# A nanobody against a gammaproteobacterial cupin

A tryptophan on a β-strand, with acidic side chains nearby, was the most distinctive residue of this site. The target was a cupin domain-containing protein from Gammaproteobacteria, and the binder a 119-residue nanobody. All structures and effects on binding were computed, and none was measured.

Target sequence: MPVKHIFSFDSLQNQAGQSVTAPAEVMLGGNPVTTDWPAFDSADGRVSIGIWESEEYHKIKQHPNEMEYCYILEGTVRISDKEGNSQEFSQGQAFIVQPGFDGVWESLGKVRKHYIICQCN

Starting nanobody: QVQLVESGGGLVQAGGTLKLSCAASGSTRAFRDVAWYRQAPGKQRELVASIRGGGTIEYADSVKGRFTISKDNAENTLYLRMNSLKPEDTAVYYCKATFRYSHFLFDYWGQGTQVTVSS

The two are predicted to dock like this:
């Protein structure tokens, strides 16, 4: 029997996921259609947790009032700011996008991640 | 596909009360932000009342003390109770809701419901 108030990400493995198309105004390249597997959404809509997957996917990423925790399950992401600085993260690595970030997300080919998004204001 | 449908509008005498409802269908997610707007003939659409994520409620000055916004997350329904109605409250009232899908927020609008307040 499942443990009360415990949700395993394994329960998402057999689901098709939800297709979500990034808005055209943020797209910089690649395939705008991504796949989302929501695991948890708070009742007030401020916290979202799930699994996300994209093909090659380059977009503007702006987080004025949200943090995002990312744990990379597969592939490589390049994160760049407006100052020209960039970092790459690959399978097994994690990072936090802090509130105020304004820059670019690049999935360098297929990327799969766990994410937590929290509204901080 | 999310759809918002307003109901509860109609004709009412000045000083009267109406309760507007806005039901969301096609989403399994909670409202992130919700609001009522109104548009009188020849005027711009204006915010009447809102509930942001976290529960912060705001009202337009013209309706404070008379109108109450509320929501029922279990029913995915937004409400506006309007007391002490005045002829200047006559307008089409629209609900607006914001939902999160993946990493994006999407706004949805209802079709509107007419409120007419006779003097």
């Amino acid at each position: 029997m499942p443990v009360k108030h415990i949700f395993s990400f394994d329960s998402l493995q057999n689901q098709a996921g939800q297709s979500v198309t990034a808005p055209a105004e943020v797209m910089l390249g690649g395939n705008p259609v991504t796949t989302d597997w929501p695991a948890f959404d708070s009742a007030d809509g401020r916290v979202s947790i799930g699994i996300w997957e994209s093909e090659e996917y380059h977009k503007i990423k702006q987080h004025p009032n949200e943090m995002e925790y990312c744990y990379i399950l597969e592939g490589t992401v390049r994160i760049s700011d407006k100052e020209g600085n960039s970092q790459e993260f690959s399978q097994g690595q994690a990072f936090i996008v802090q509130p105020g970030f304004d820059g670019v997300w690049e999935s360098l080919g297929k990327v799969r991640k766990h994410y937590i998004i929290c509204q901080c204001n | 596909q999310v759809q918002l449908v307003e109901s509860g509008g109609g004709l009412v005498q000045a000083g009267g009360t109406l309760k507007l409802s806005c039901a969301a269908s096609g989403s399994t997610r909670a409202f992130r932000d919700v609001a009522w707007y109104r548009q009188a003939p020849g005027k711009q659409r204006e915010l009447v009342a809102s509930i942001r994520g976290g529960g912060t409620i705001e009202y337009a000055d013209s309706v404070k003390g008379r109108f109450t916004i509320s929501k029922d997350n279990a029913e995915n329904t937004l409400y506006l109770r309007m007391n002490s109605l005045k002829p200047e409250d006559t307008a089409v009232y629209y609900c607006k809701a914001t939902f999160r899908y993946s990493h994006f927020l999407f706004d949805y609008w209802g079709q509107g419901t007419q409120v007419t307040v006779s003097s």

Numbering runs sequentially along each chain, without an antibody scheme. Each step made substitutions in the binder and was compared with the reference, the best design up to then.

## CDR3 and the surrounding loops

Step 1 was S102H+H103N. Binder Ser102 lay against target Val20 and Asp36, while His103 packed on target Trp52, Tyr115 and Ile117 and hydrogen-bonded to Glu68 and Lys113. The change hurt predicted binding. His102 took over contacts with Trp52, Lys113 and Tyr115, but Asn103 only grazed the target, suggesting that the neighbouring ring was an incomplete substitute.

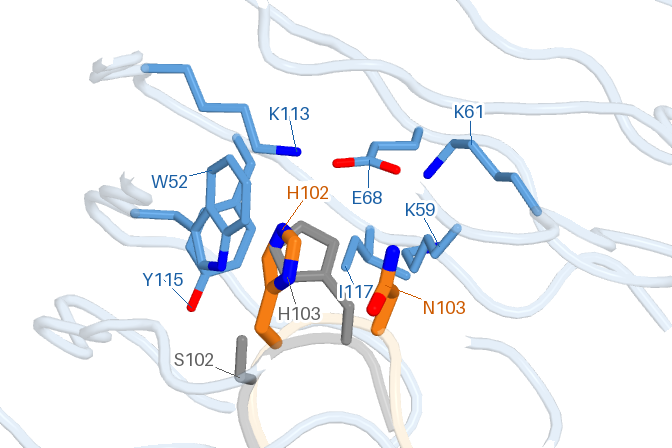
S102H+H103N near target Trp52, Lys113 and Tyr115, with old side chains gray, new ones orange and target residues blue. Dashes in these pictures mark polar contacts in a single prediction; some don't hold up in repeat predictions, and the text doesn't count them.

Step 2, F31V+H103T, replaced that histidine again, along with binder Phe31, which brushed target Asp44 and Gly45. The pair was expected to leave affinity intact. Val31 stayed peripheral, and Thr103 lost the hydrogen bonds but still packed on Trp52, Tyr115 and Ile117. That packing probably mattered more than the bonds.

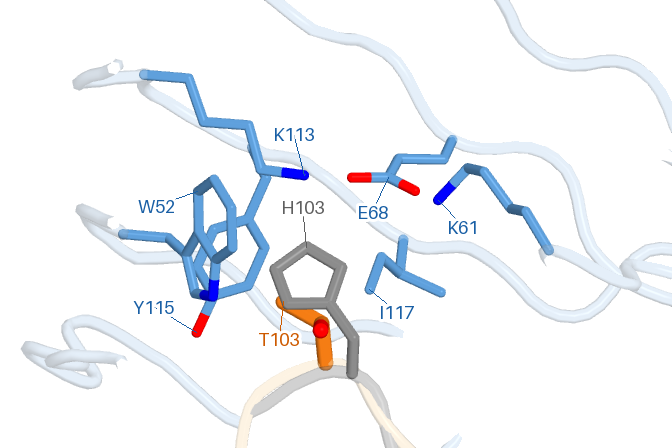
H103T near target Trp52, Tyr115 and Ile117.

Step 3, F31K+R32L, changed the peripheral Phe31 and binder Arg32, which formed a salt bridge with target Glu66 and a hydrogen bond with Gln119. Given these, the binder was predicted to bind no differently. Lys31 made little contact, and Leu32 packed on target Gly45 and Gln119. Binder Arg100 gained a bond to Gln119, perhaps compensating.

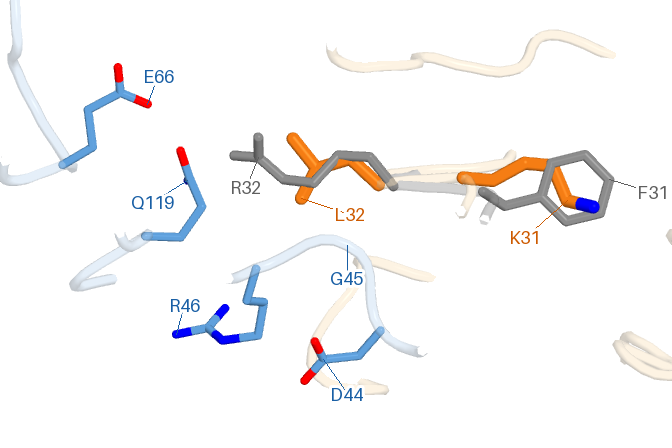
R32L+F31K near target Gly45, Glu66 and Gln119.

Step 4 was G54F+F104M. Binder Gly54 skirted target Asp44 and Arg46, and Phe104 rested on target Ala22, Pro23 and Lys59. In short, the prediction was far worse. No reliable pose emerged, so neither the added bulk at 54 nor the lost ring at 104 could be singled out.

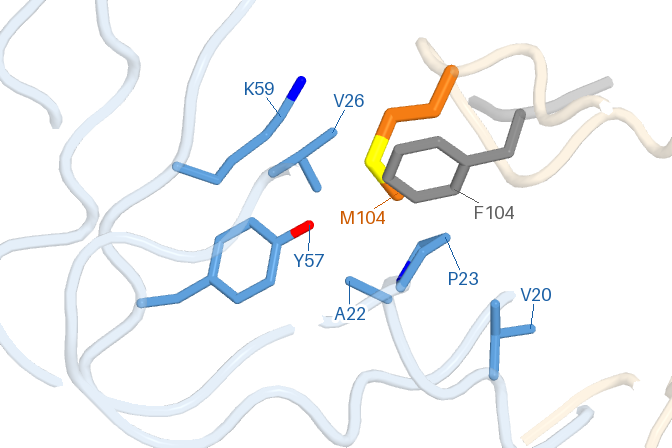
F104M with target Ala22, Pro23 and Lys59.

Step 5, G54D+S102G, altered Gly54 again and removed the serine side chain lying against target Val20 and Asp36. The complex then showed impaired predicted binding. Asp54 found no stable partner, and Gly102 made only faint contact. An unpaired carboxylate near target Asp44 may have been unfavorable.

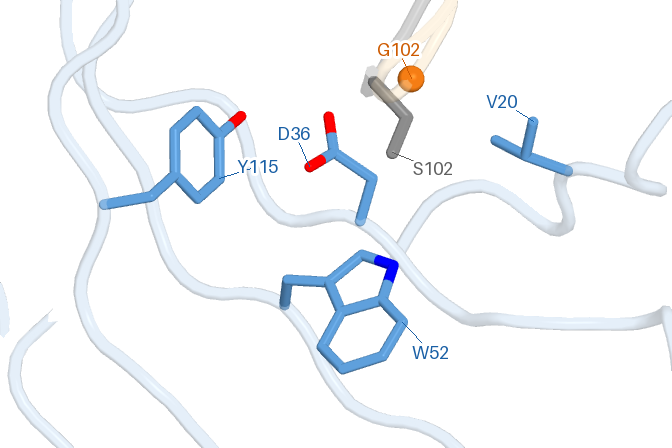
S102G near target Val20 and Asp36.

Step 6, G54D+F104D, combined that aspartate with replacement of the ring on target Ala22, Pro23 and Lys59. Against the reference, the variant was predicted to bind more weakly. Asp104 formed a salt bridge with Lys59 but left Ala22 and Pro23, and Asp54 only skimmed target Arg46. The new charge pair apparently could not offset the lost nonpolar packing, the change at 54, or both.

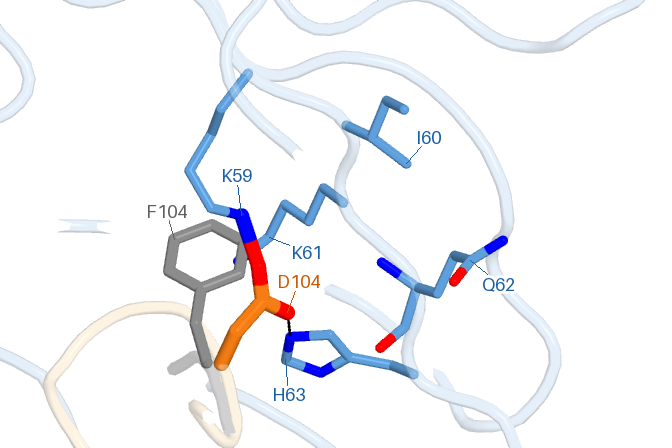
F104D near target Lys59, with the old binder laid onto the new pose.

## The Asp41 and Gly45 region

Step 7 was R29Y+G53F. Binder Arg29 formed salt bridges with target Asp36 and Asp41 and packed on Pro38, while the Gly53 backbone bonded to target Arg46. The change was neutral for predicted binding. Tyr29 lay on Pro38 and Asp41 without the salt bridges, and Phe53 covered target Gly45, Arg46 and Gln119. A loss and a gain may have cancelled.

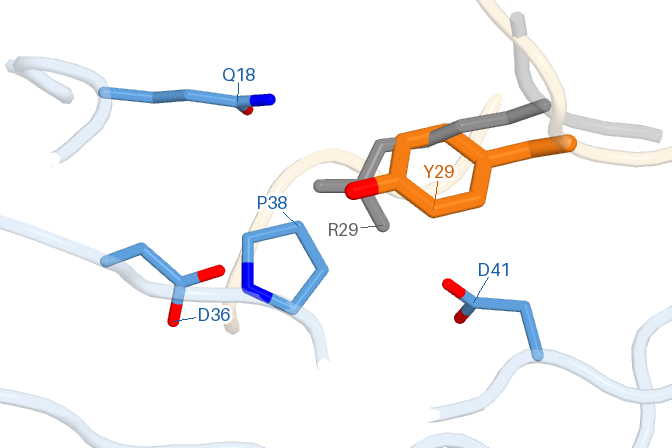
R29Y near target Asp36, Pro38 and Asp41.

Step 8, G53I+S102G, replaced the glycine bonded to target Arg46 and the serine on Val20 and Asp36. The pair was expected to raise affinity and became the reference. Ile53 packed on target Gly45, Arg46 and Gln119, while Gly102 made little contact. Binder Arg32, Arg100 and Tyr101 gained hydrogen bonds to target Gly45, Ser48 and Ser19, respectively. Covering new surface at 53 plausibly helped, although neither substitution was tested alone.

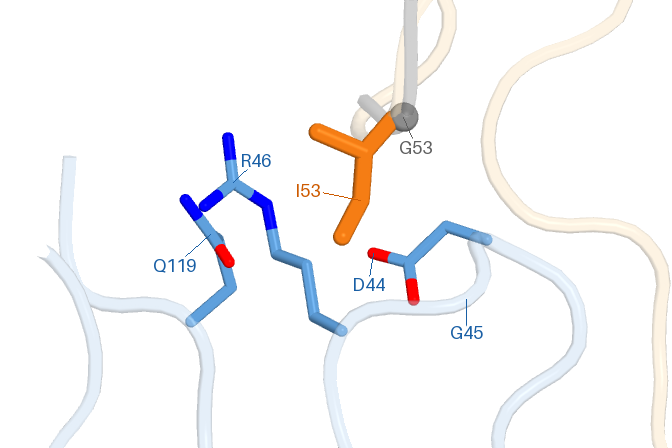
G53I near target Gly45, Arg46 and Gln119.

## Around Glu66 and the flanks of CDR3

Step 9, H103P+L105R, changed the histidine on the target's Trp52 patch and binder Leu105, which grazed target Glu66. With these, the binder was expected to bind far worse. Pro103 retained only Trp52, and Arg105 formed no salt bridge. Proline lacks histidine's polar ring and restricts the backbone, so it may have fitted this patch poorly.

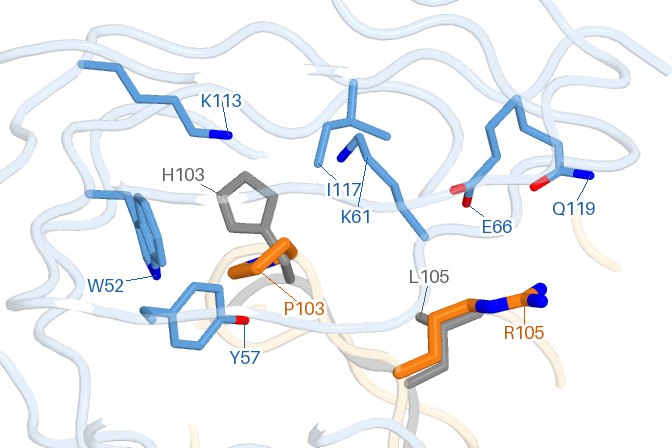
H103P+L105R near target Trp52, Glu66 and Ile117.

Step 10 was R32W+L105A. Binder Arg32 now bonded to target Gly45, Glu66 and Gln119, and Leu105 still grazed Glu66. The computed verdict was far worse. No dependable pose remained to explain it, though tryptophan may have been too bulky, or Leu105 may have supported its loop.

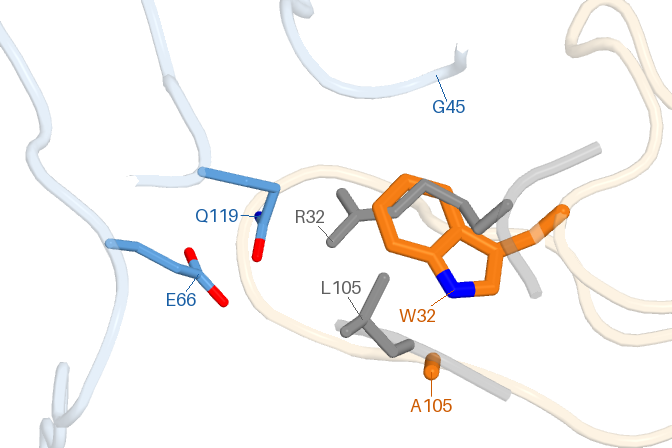
R32W+L105A with target Gly45, Glu66 and Gln119.

Step 11 was Y101L+F106Y. Binder Tyr101 packed on target Gln18 and Val20 and bonded to the Ser19 backbone, while Phe106 rested on target Pro23. The complex showed improved predicted binding and became the reference. Leu101 only brushed Val20, and Tyr106 only brushed target Thr21 and Pro23, so their contacts did not explain the gain.

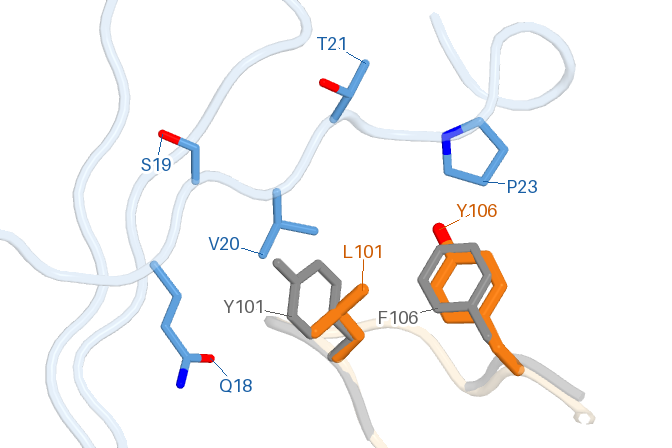
Y101L+F106Y near target Gln18, Val20 and Pro23.

Step 12 repeated H103P+L105R on this reference, where His103 still occupied the Trp52 patch and Leu105 lay beside target Glu66. The variant was predicted to bind far more weakly. Pro103 held target Trp52 and Tyr115 but lost Ile117 and both hydrogen bonds, and Arg105 remained unpaired. The pose shifted, and binder Arg29, Gly54 and Lys71 lost bonds to the target backbone, suggesting that trouble in CDR3 spread across the interface.

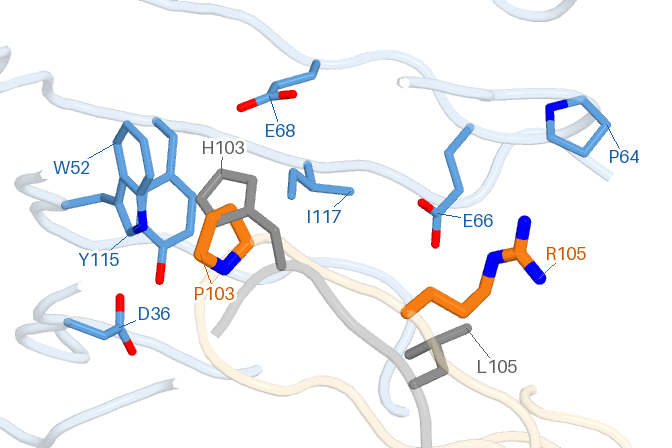
H103P+L105R near target Trp52, Glu66 and Tyr115.

Step 13, R32K+G102I, replaced the arginine linking target Gly45, Glu66 and Gln119 and the glycine skimming Val20 and Asp36. The change greatly hurt predicted binding. Lys32 kept only Gly45. Ile102 packed on target Val20, Asp36, Trp52 and Tyr115, while binder His103 lost Tyr115. Since leucine had been tolerated at 32 in the starting design, crowding by Ile102 may have contributed.

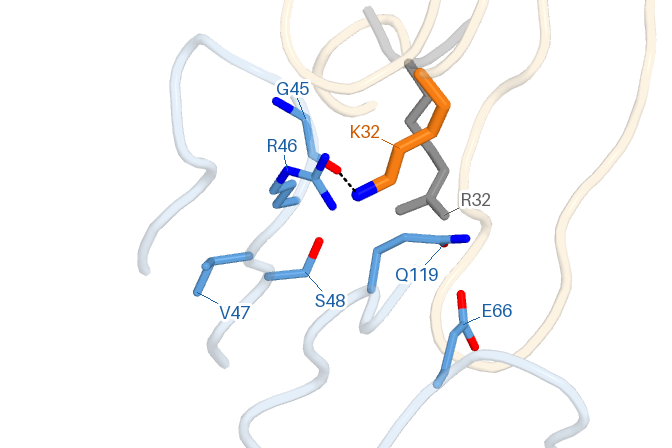
R32K near target Gly45, Glu66 and Gln119.

## The Pro23 patch and the CDR1 contacts

Step 14 was T28I+F104Y. Binder Thr28 lightly touched target Gln18, Pro38 and Asp41, and Phe104 packed on target Ala22, Pro23, Val26 and Lys59. The pair was expected to lower affinity sharply. Ile28 grazed only Gln18, while Tyr104 kept the packing and added hydrogen bonds to target Tyr57 and Lys59. These contacts did not account for the drop.

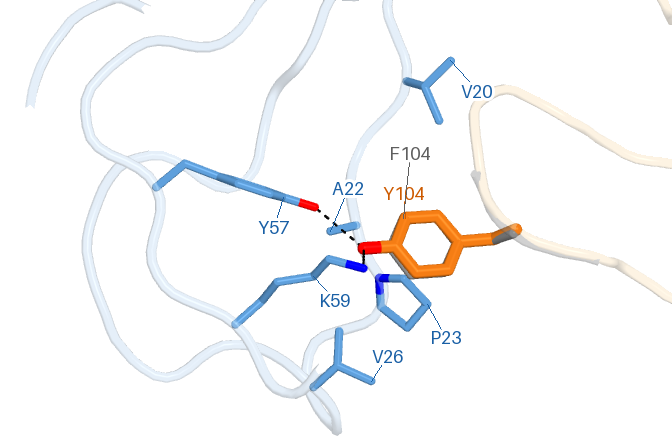
F104Y near target Pro23, Val26, Tyr57 and Lys59.

Step 15, F31L+I53M, changed binder Phe31, at the edge of target Gly45, and Ile53, on Gly45, Arg46 and Gln119. Given these, the binder was predicted to bind worse. Leu31 had no consistent contact, and Met53 kept the same partners. Position 31 had tolerated other residues earlier, so methionine's greater flexibility was a possible cause.

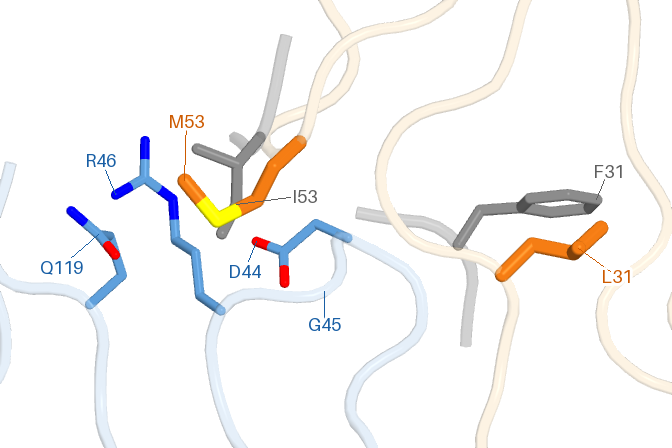
I53M+F31L near target Gly45, Arg46 and Gln119.

Step 16 was R29K+L105Y. Besides its salt bridges to target Asp36 and Asp41, binder Arg29 now bonded to target Tyr115 and the backbones of Phe40 and Ile49. Leu105 lay beside target Glu66. In brief, the prediction was much worse. Lys29 kept only the Asp41 bridge, while Tyr105 bonded to Glu66. Lysine's single amine probably could not sustain the network made by arginine's broad guanidinium group, though Tyr105 may have shared the blame.

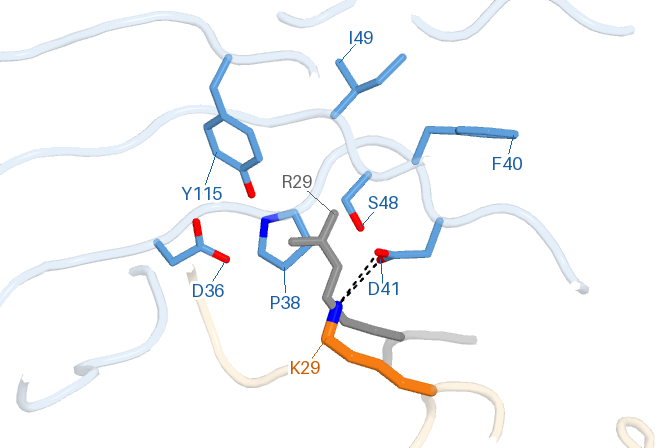
R29K near target Asp36, Phe40, Asp41 and Tyr115.

Step 17, R32F+L105R, replaced the arginine bonded to target Gly45, Glu66 and Gln119 and the leucine beside Glu66. The modelled complex showed severely impaired binding. Phe32 merely packed on Gly45, and Arg105 took over the bonds to Glu66 and Gln119. Supplying them from another loop apparently did not suffice.

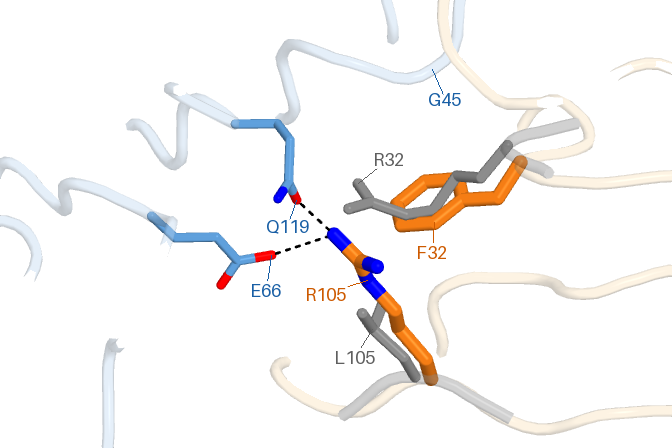
R32F+L105R near target Gly45, Glu66 and Gln119.

Step 18, A30I+L105R, changed binder Ala30, which packed on target Asp41, and again the leucine beside target Glu66. Relative to the reference, predicted binding was far weaker. Ile30 packed on target Asp41 and Ala43, and Arg105 bonded to Glu66 and Gln119. The added contacts did not explain this, but Arg105 may have competed with binder Arg32 and Arg100 for Glu66.

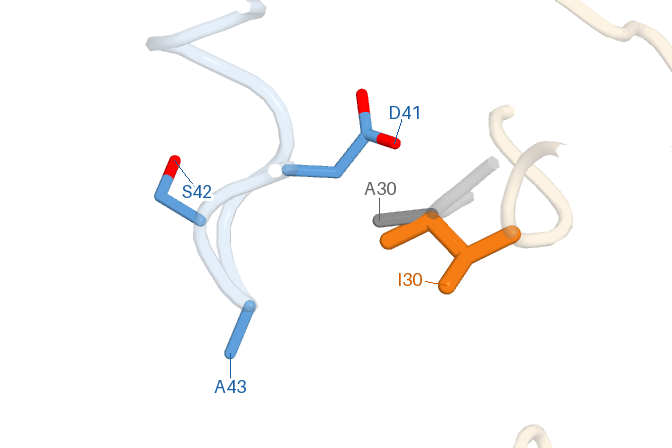
A30I near target Asp41 and Ala43.

Step 19, A30I+H103P, replaced the alanine on target Asp41 and the histidine on the Trp52 patch. The change badly hurt predicted binding. Ile30 made no lasting contact, and Pro103 touched only Trp52. Lost packing on target Tyr115 and Ile117 probably contributed.

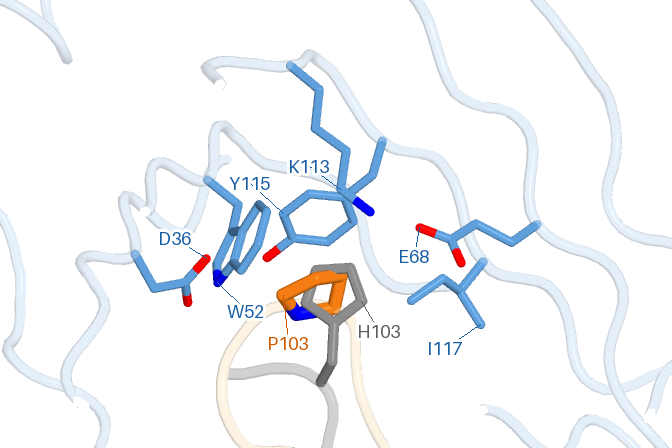
H103P near target Trp52, Tyr115 and Ile117.

## The overall design

The best design came from step 11 and carried G53I+Y101L+S102G+F106Y. It was predicted to bind far better than the start, with moderate confidence in its interface.

Final nanobody: QVQLVESGGGLVQAGGTLKLSCAASGSTRAFRDVAWYRQAPGKQRELVASIRIGGTIEYADSVKGRFTISKDNAENTLYLRMNSLKPEDTAVYYCKATFRLGHFLYDYWGQGTQVTVSS

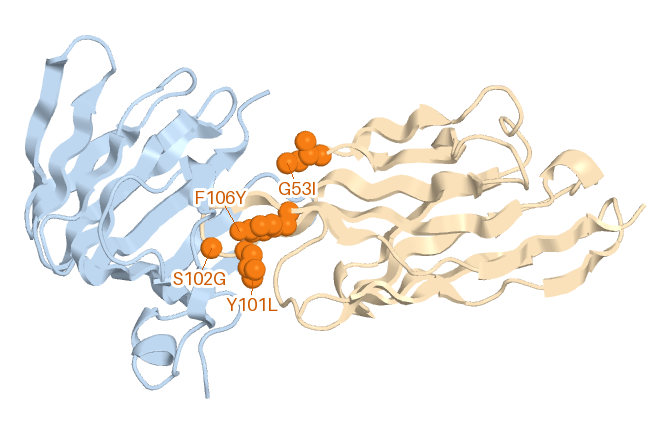
The final complex, with the target pale blue, the binder pale orange and side chains differing from the start as orange spheres.

## What the target favored

Because substitutions came in pairs, preferences at single positions remained inferences. The predictions favored a residue at binder position 103 that packed on target Trp52, Tyr115 and Ile117 together, as histidine and threonine did. They also favored phenylalanine at 104 on the Pro23 patch and a branched nonpolar residue, isoleucine, at 53 over Gly45, Arg46 and Gln119.

The best design met the target's acids with arginines: binder Arg29 at Asp36 and Asp41, and Arg32 and Arg100 at Glu66. Tyr29 and Leu32 were tolerated in the starting design, but lysine at either position appeared only in much poorer predictions.

The predictions also favored small residues at binder positions 30, 54 and 102, and leucine at 101 together with tyrosine at 106. They argued against proline at 103, aromatic residues at 32 and replacing Phe104 or Leu105, even when the replacement added a salt bridge or hydrogen bond.